Nanobody mutations against 7,8-dihydroneopterin aldolase

The target is 7,8-dihydroneopterin aldolase from Nitriliruptoria, an enzyme of folate biosynthesis. Its site combines a helical surface with a nearby strand and loops.

Target sequence, possibly one domain of the protein: MGAGDRIELVGLRAYGRHGVQPEEHTRGQPFVVDVTLSVDLRGAGASDALRDTVDYGALADRVRAAITDTRFDLIEALAEHVAGLALDEPRVEEASVRVAKPHAPVPADVGEVAVSVTRSRESAS

Starting nanobody: QVQLQESGGGLVQPGGSLRLSCAASGSTSSILLYGWYRQPPGKQREWVATIFLGGSTQYADSVKGRFAISRDNAKNTVYLQMNDLKPEDTAVYYCNALWPTIYSWGQGTQVTVSS

Structure prediction before any mutation:
Amino acid sequence: MGAGDRIELVGLRAYGRHGVQPEEHTRGQPFVVDVTLSVDLRGAGASDALRDTVDYGALADRVRAAITDTRFDLIEALAEHVAGLALDEPRVEEASVRVAKPHAPVPADVGEVAVSVTRSRESAS
Amino acid sequence: QVQLQESGGGLVQPGGSLRLSCAASGSTSSILLYGWYRQPPGKQREWVATIFLGGSTQYADSVKGRFAISRDNAKNTVYLQMNDLKPEDTAVYYCNALWPTIYSWGQGTQVTVSS
């Protein structure tokens, strides 16, 4: 196990239509997603071989597509979906996902609304 | 602990149909969602479909209108009905399940679409 090794996708921004309010469905809004992958990077670092690491470019494209091409009522569900996409990669042992609505239509004066989830892979036996 | 076993794969001609099953055992009352993923030959695994505890579903664009995910909670089983199969659907299909904070994965079932 790579002692705390991680791959981070930070600040992935795209427009989506997630939310329960009618204007969220019709106009959409930006979402910002951060994904942190717990992955043993020692093999890739030693080999300098692309096949030994997570294809984080492809993952970023899949996360962007998830923001734009799905529609959930709750950003908790979007975060869960993104976590599942991340853990689809066999090398990923744990994924932490933060989904933020920087312009959420809430009555309070908050800077943003965000949820974070952390999910892991069951160890193979 | 949740264990998953896929079945129902096989060889099918283009345009045909298959129904995949994924039986869950162990701590099955804690399962919150199921998903299907696939790994085409020589390619990375890709997401296919998800079904949430409340019954809502999501699909990859490449399978929308052709595939349907469903679950039978009494049997602790998730299904993937695959219609109008294409050579591009050839892959090992894997199910997964989320139980509280842990995803478990099955070992896969081969689907081959070839004339």
């Amino acid at each position: 196990m790579g002692a705390g090794d991680r791959i981070e996708l930070v600040g992935l921004r795209a427009y989506g239509r997630h939310g329960v309010q009618p204007e969220e469905h019709t106009r959409g809004q930006p979402f910002v997603v951060d994904v942190t992958l717990s992955v043993d990077l020692r093999g890739a670092g030693a080999s300098d071989a692309l096949r030994d690491t997570v294809d984080y470019g492809a993952l970023a494209d899949r996360v962007r597509a998830a923001i734009t091409d799905t529609r959930f009522d709750l950003i908790e569900a979007l975060a869960e979906h993104v976590a599942g996409l991340a853990l689809d990669e066999p090398r990923v042992e744990e994924a932490s996902v933060r989904v933020a609505k920087p312009h959420a239509p809430v009555p309070a004066d908050v800077g943003e609304v965000a949820v974070s989830v952390t999910r892991s892979r069951e160890s193979a036996s | 602990q949740v264990q998953l076993q896929e079945s129902g794969g096989g060889l099918v001609q283009p345009g045909g149909s298959l129904r995949l099953s994924c039986a869950a055992s162990g701590s099955t009352s804690s399962i919150l969602l199921y998903g299907w993923y696939r790994q085409p030959p020589g390619k990375q695994r890709e997401w296919v479909a998800t079904i949430f505890l409340g019954g809502s579903t999501q699909y990859a664009d490449s399978v929308k209108g052709r595939f349907a995910i469903s679950r039978d909670n009494a049997k602790n089983t998730v299904y993937l009905q695959m219609n109008d199969l294409k050579p591009e659907d050839t892959a090992v299909y894997y199910c997964n399940a989320l139980w509280p904070t842990i995803y478990s994965w099955g070992q896969g079932t081969q689907v081959t679409v070839s004339s």

All structures and effects here come from computation, and none has been measured in an experiment. Numbering is sequential along each chain, with no antibody scheme, and all mutations are in the nanobody.

At the start, the nanobody's framework and CDR2 cover the target's helical stretch from E80 to D88 and its loop residue F72. CDR3 runs beside target residues R119 to E122, pairing backbone to backbone.

The first mutant, Q58E with T101D, ranks far worse than the start. In CDR2, Q58 rests against target F72, while in CDR3, T101 makes a backbone hydrogen bond with target S120. With both turned acidic, the complex cannot be modelled reliably, so neither charge can be singled out.

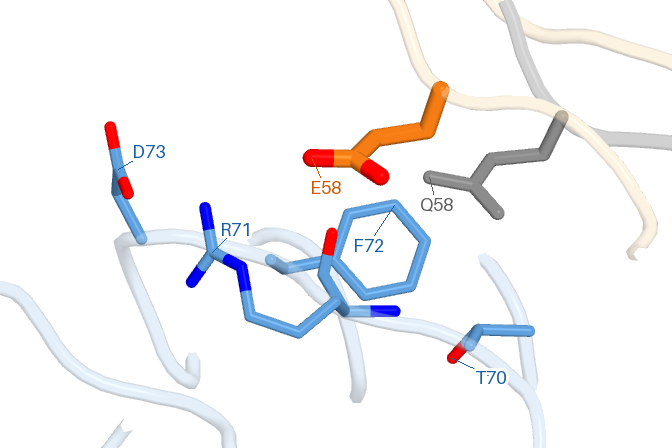
Q58E near target T70, R71, F72 and D73, with the old side chain gray, the new one orange and target residues blue. Here and below, any dashes link polar atoms that lie close in one sampled model; the description keeps to bonds found in a majority of the models.

P100E with Y103L is predicted to impair binding severely. CDR3's P100 only grazes target R119, but Y103 hydrogen-bonds to target E80 and lies against G84, L87 and R119. The mutant's placement is uncertain. Leucine may fill that space poorly, though the added charge could also matter.

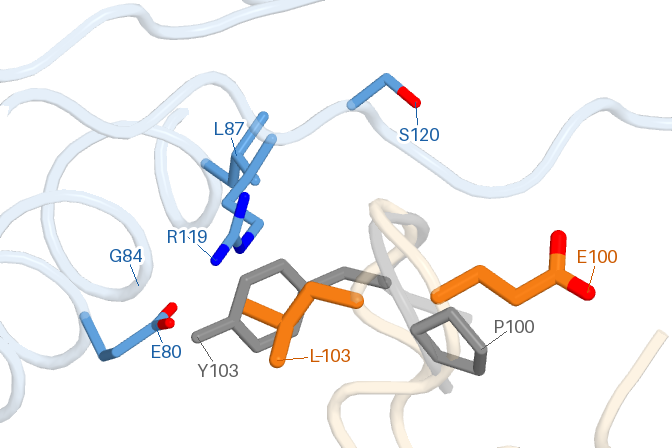
Y103L and P100E with target E80, G84, L87, R119 and S120.

I102V with Y103F, both in CDR3, ranks better and becomes the best design so far. V102 touches target R121 as well as E122. F103 gives up the hydrogen bonds to target E80, keeps the backbone pairing with S120 and E122, and adds contact with A83. Nanobody Q44 gains a hydrogen bond to target R62, and T101 now meets target R119. The ring's nonpolar contacts seem to matter more than the hydroxyl, although the two mutations share the credit.

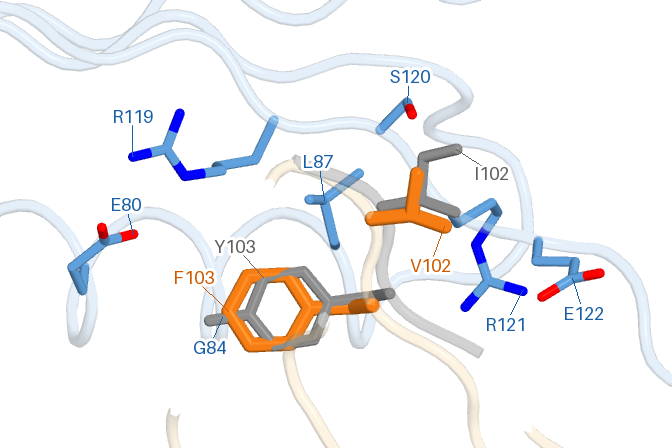
Y103F and I102V with target E80, G84, L87 and R119 to E122.

Q58E with T101D, repeated on this new background, again has a strongly negative predicted effect. Here Q58 also hydrogen-bonds to the backbone of target R71, a bond that glutamate may be unable to preserve. No dependable model emerges to test that idea.

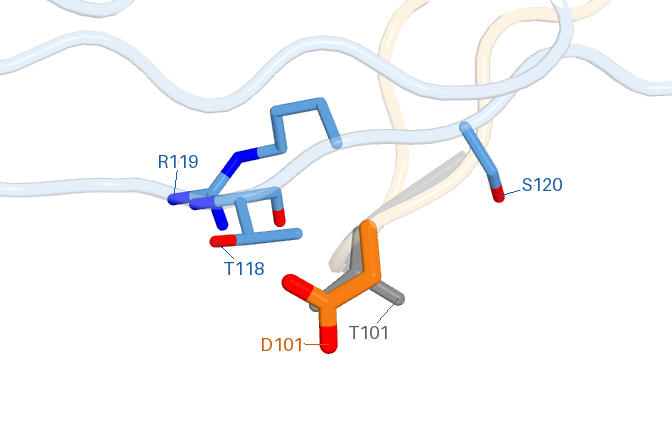
T101D laid onto the earlier design's pose, near target T118, R119 and S120.

W99I with T101D ranks far worse. D101 forms a salt bridge with target R119 and keeps the backbone bond to S120, and nanobody V2 gains a backbone hydrogen bond to target E122. However, the smaller I99 loses tryptophan's contact with target E122. That loss or a change in CDR3 shape may outweigh the new bonds.

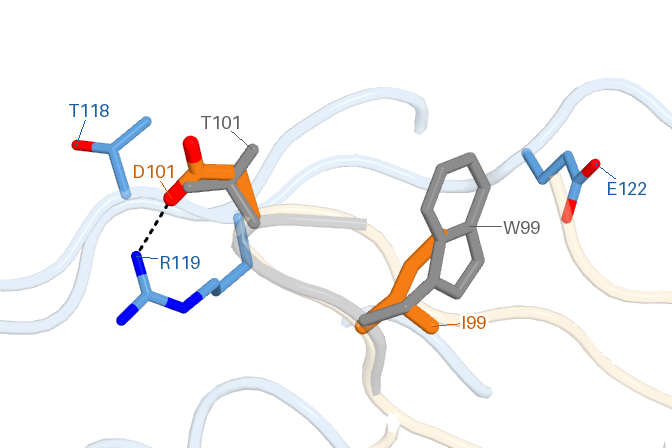
T101D and W99I with target T118, R119 and E122.

L32N with F103Y is predicted to impair binding. Position 32, in CDR1, has no lasting target contact before or after. Tyrosine regains a hydrogen bond to the backbone of target E80 but loses contact with A83, and nanobody W99 leaves target E122. The hydroxyl may disturb the fit, though an indirect effect of L32N is possible.

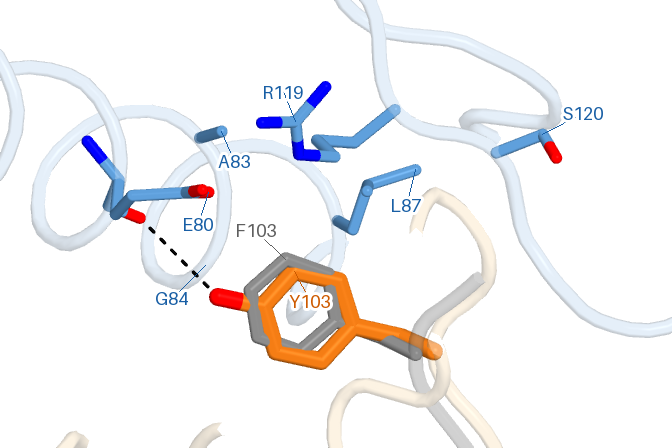
F103Y with target E80, A83, G84, L87, R119 and S120.

For T101I with F103H, the predicted effect is strongly negative, and the binding mode is unresolved. Histidine offers a smaller, more polar ring to the patch formed by target A83, G84 and L87, while isoleucine adds nonpolar bulk beside target R119. Either could be responsible.

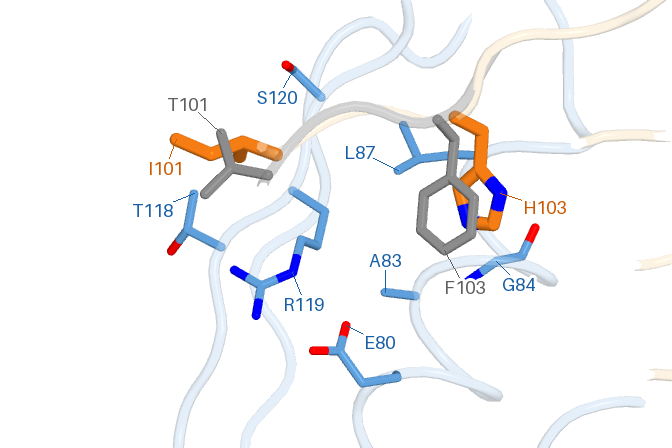
F103H and T101I laid onto the earlier design's pose, near target E80, A83, G84, L87 and T118 to S120.

W99H with V102S also ranks far worse. W99 and V102 both lean on target E122, and V102 on R121 too. Smaller, more polar replacements probably cover these long side chains less well, but the model is too uncertain to show it.

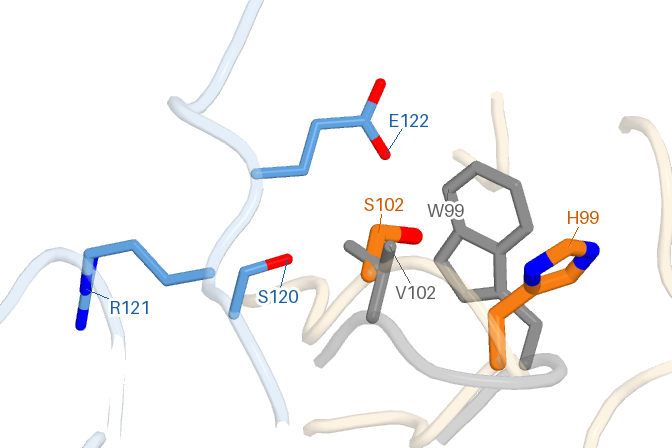
V102S and W99H laid onto the earlier design's pose, near target S120, R121 and E122.

P100Y with S104K leaves predicted binding about the same, and is not kept. In CDR3, K104 replaces serine's hydrogen bond to target E122 with a salt bridge, while Y100 makes no persistent contact. Nanobody W99 loses target E122, and nanobody R45 comes near the like-charged target R121. These gains and losses may cancel.

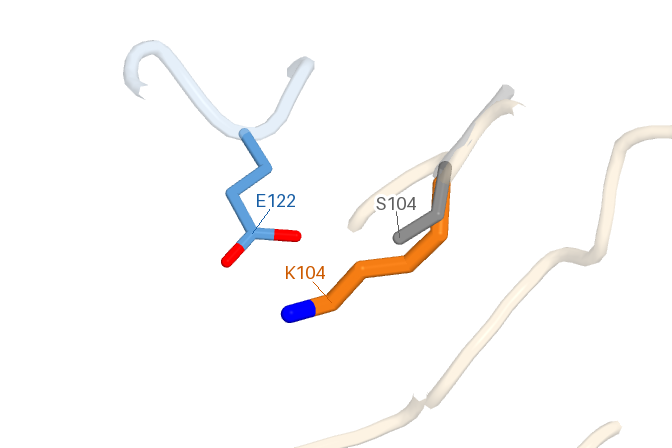
S104K beside target E122.

V102T with F103Y is predicted to impair binding greatly. T102 hydrogen-bonds to target S120 but loses R121, and Y103 bonds to target E80 but loses A83. Nanobody Q44 and T101 also lose their contacts with target R62 and R119, respectively. The new hydroxyls apparently do not repay the lost contacts.

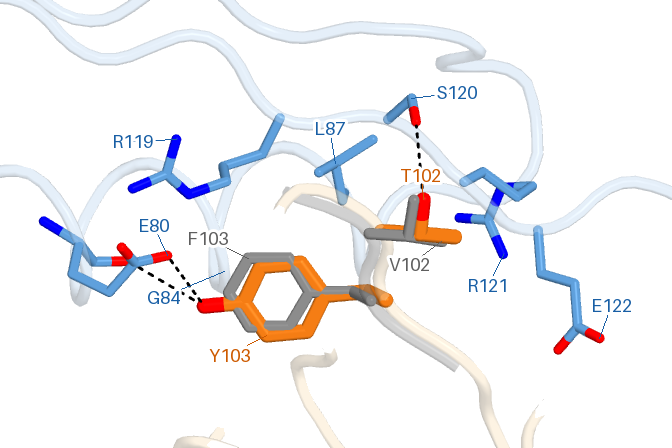
F103Y and V102T with target E80, G84, L87 and R119 to E122.

L98Q with T101G ranks far worse and cannot be placed with confidence. CDR3's L98 only brushes target E80 and R119, so it may matter more as support for the loop. Glycine at 101 could still pair with target S120, but has no side chain to meet R119 and may loosen the backbone.

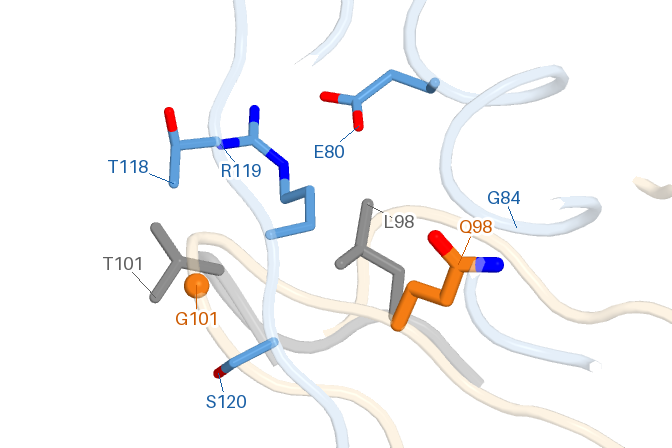
T101G and L98Q laid onto the earlier design's pose, near target E80, G84 and T118 to S120.

The predicted effect of L98R with S104G is strongly negative as well. Arginine could in principle pair with target E80, but target R119 is also close, and glycine removes the hydroxyl that bonds to target E122. Without a reliable complex, the cause stays open.

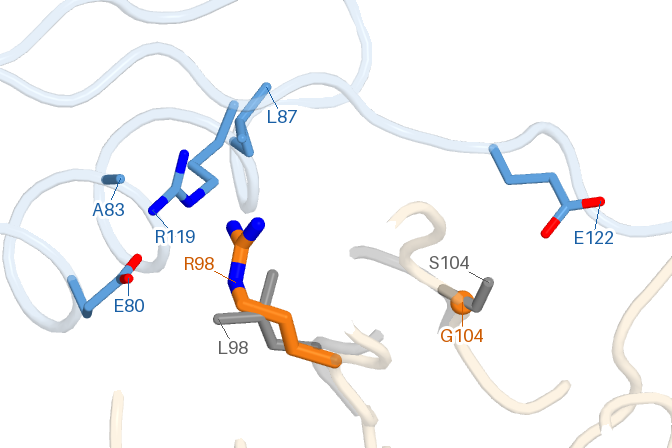
L98R and S104G laid onto the earlier design's pose, near target E80, A83, L87, R119 and E122.

P100G with T101D is predicted to improve binding, and both mutations are carried forward. The contacts hardly change and do not explain the gain: G100 still grazes target R119, and D101 touches R119 and pairs with the S120 backbone as threonine did. Since T101D ranks far worse with its earlier partners, context matters. Perhaps replacing rigid proline lets the loop accommodate aspartate.

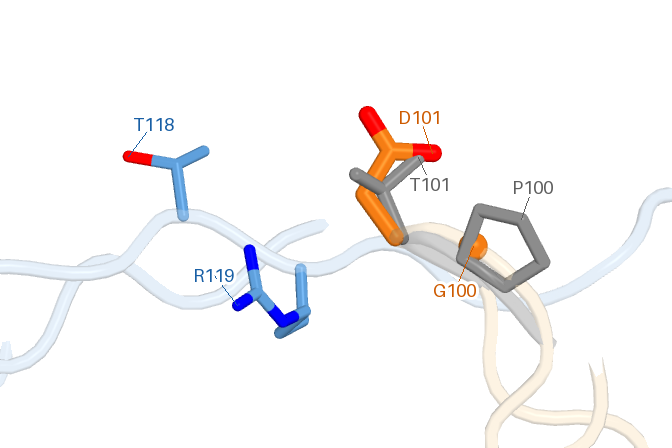
T101D and P100G with target T118 and R119.

V102T with F103Y, now on the G100 and D101 background, ranks worse than the best design so far. Again the hydroxyls bond to target S120 and E80 while contacts with R121 and A83 disappear, and nanobody D101 loses its contact with target R119. The repetition suggests that this pair of positions is better left nonpolar.

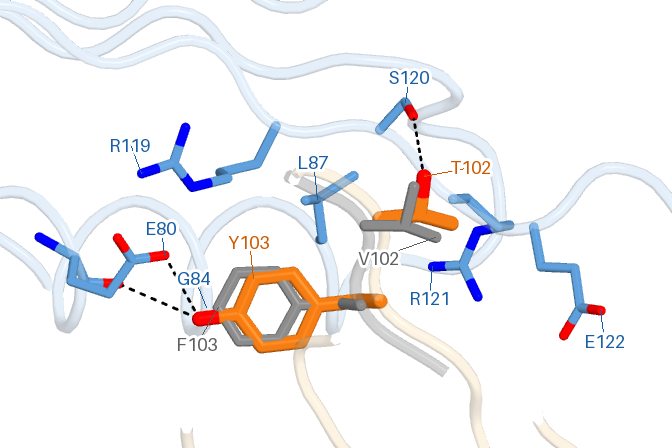
F103Y and V102T with target E80, G84, L87 and R119 to E122.

L98M with D101Y is predicted to impair binding severely, and its arrangement on the target is uncertain. L98 lies against target E80 in the best design so far, and flexible methionine may support the loop less well. A large ring at 101 could also crowd the backbone pairing beside target R119.

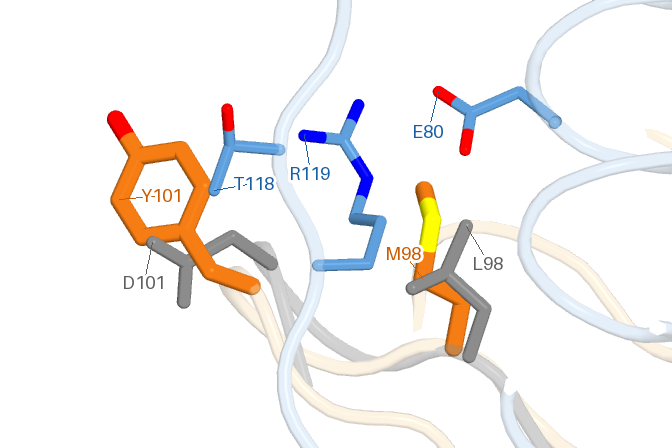
D101Y and L98M with target E80, T118 and R119.

D101E with F103Q ranks far worse, with no trustworthy model of the complex. Glutamate keeps the charge near target R119 but lengthens the side chain. Glutamine is the more drastic change, putting a polar amide where the ring covered target A83, G84 and L87, and is the likelier cause.

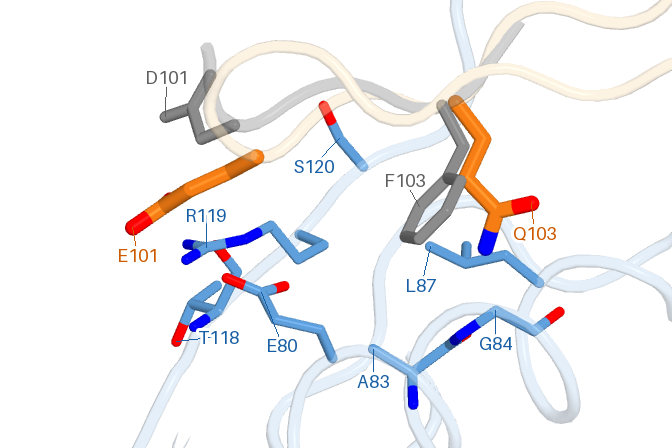
F103Q and D101E laid onto the earlier design's pose, near target E80, A83, G84, L87 and T118 to S120.

With L98I and S104L, the predicted effect is strongly negative and the placement again unreliable. Isoleucine moves the branch point of the side chain next to target E80, and leucine cannot make serine's hydrogen bond to target E122. Every mutant that changes L98 ranks far worse, though each carries a second mutation.

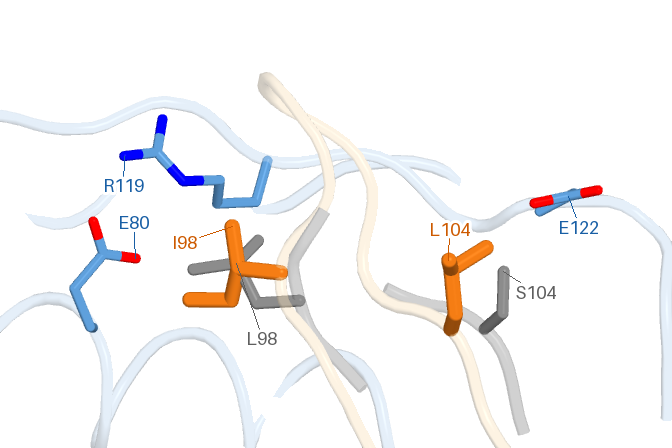
L98I and S104L with target E80, R119 and E122.

Y34F with D101S ranks better and becomes the best design so far. Neither residue at CDR1 position 34 holds a target contact. S101 keeps the backbone bond to target S120 and drops the contact with R119, so neither that contact nor a negative charge appears necessary. The contacts do not account for the gain, which may come from either mutation.

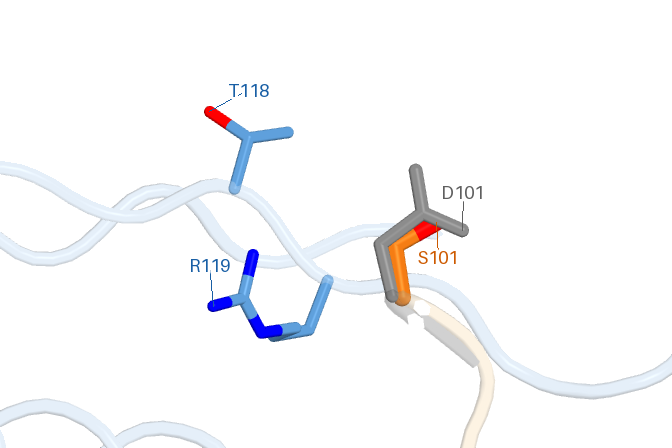
D101S with target T118 and R119.

Q58L with W99H is predicted to impair binding. L58 keeps contact with target T70 and F72 and reaches H81, but cannot hydrogen-bond to the R71 backbone. H99 no longer holds target E122, and nanobody W47 loses target T70. The added nonpolar contact seems insufficient to cover these losses.

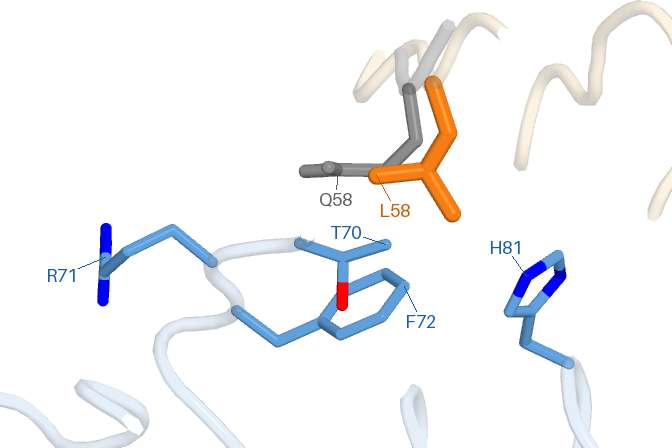
Q58L with target T70, R71, F72 and H81.

The best design overall carries Y34F, P100G, T101S, I102V and Y103F. It ranks far better than the start, and its interface is predicted with confidence.

Final nanobody: QVQLQESGGGLVQPGGSLRLSCAASGSTSSILLFGWYRQPPGKQREWVATIFLGGSTQYADSVKGRFAISRDNAKNTVYLQMNDLKPEDTAVYYCNALWGSVFSWGQGTQVTVSS

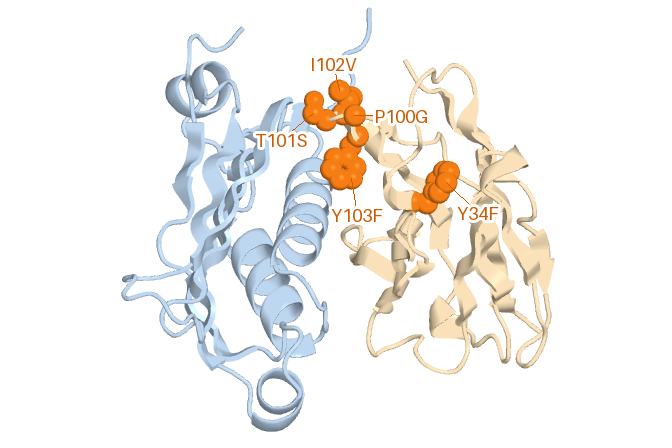
The final complex, with the target pale blue, the nanobody pale orange and side chains that differ from the start as orange spheres.

For this target, the predictions favor a CDR3 that pairs its backbone with target S120 and E122 through positions 101 and 103. They favor phenylalanine at 103 against target A83, G84, L87 and R119, and valine at 102 against target R121 and E122. Around these, they favor leucine at 98, tryptophan at 99, glycine at 100 and a small polar residue at 101. Position 104 suits a side chain that can bond to target E122, such as serine or possibly lysine.

Outside CDR3, the modelled interface rests on nanobody Y37, W47 and W105 covering the target helix at H81, G84, L85, L87 and D88. Nanobody R45 pairs with target D88 and Q44 with target R62, while nanobody F52 and Q58 hold target F72. Of these, only Q58 is varied, and the predictions favor keeping it.

The predictions disfavor polar or nonaromatic replacements at 103, hydroxyls at 102, bulk at 101 and changes to L98 or W99, and an extra hydrogen bond or salt bridge does not guarantee a better rank. Because the mutations come in pairs, these preferences for single positions remain inferences.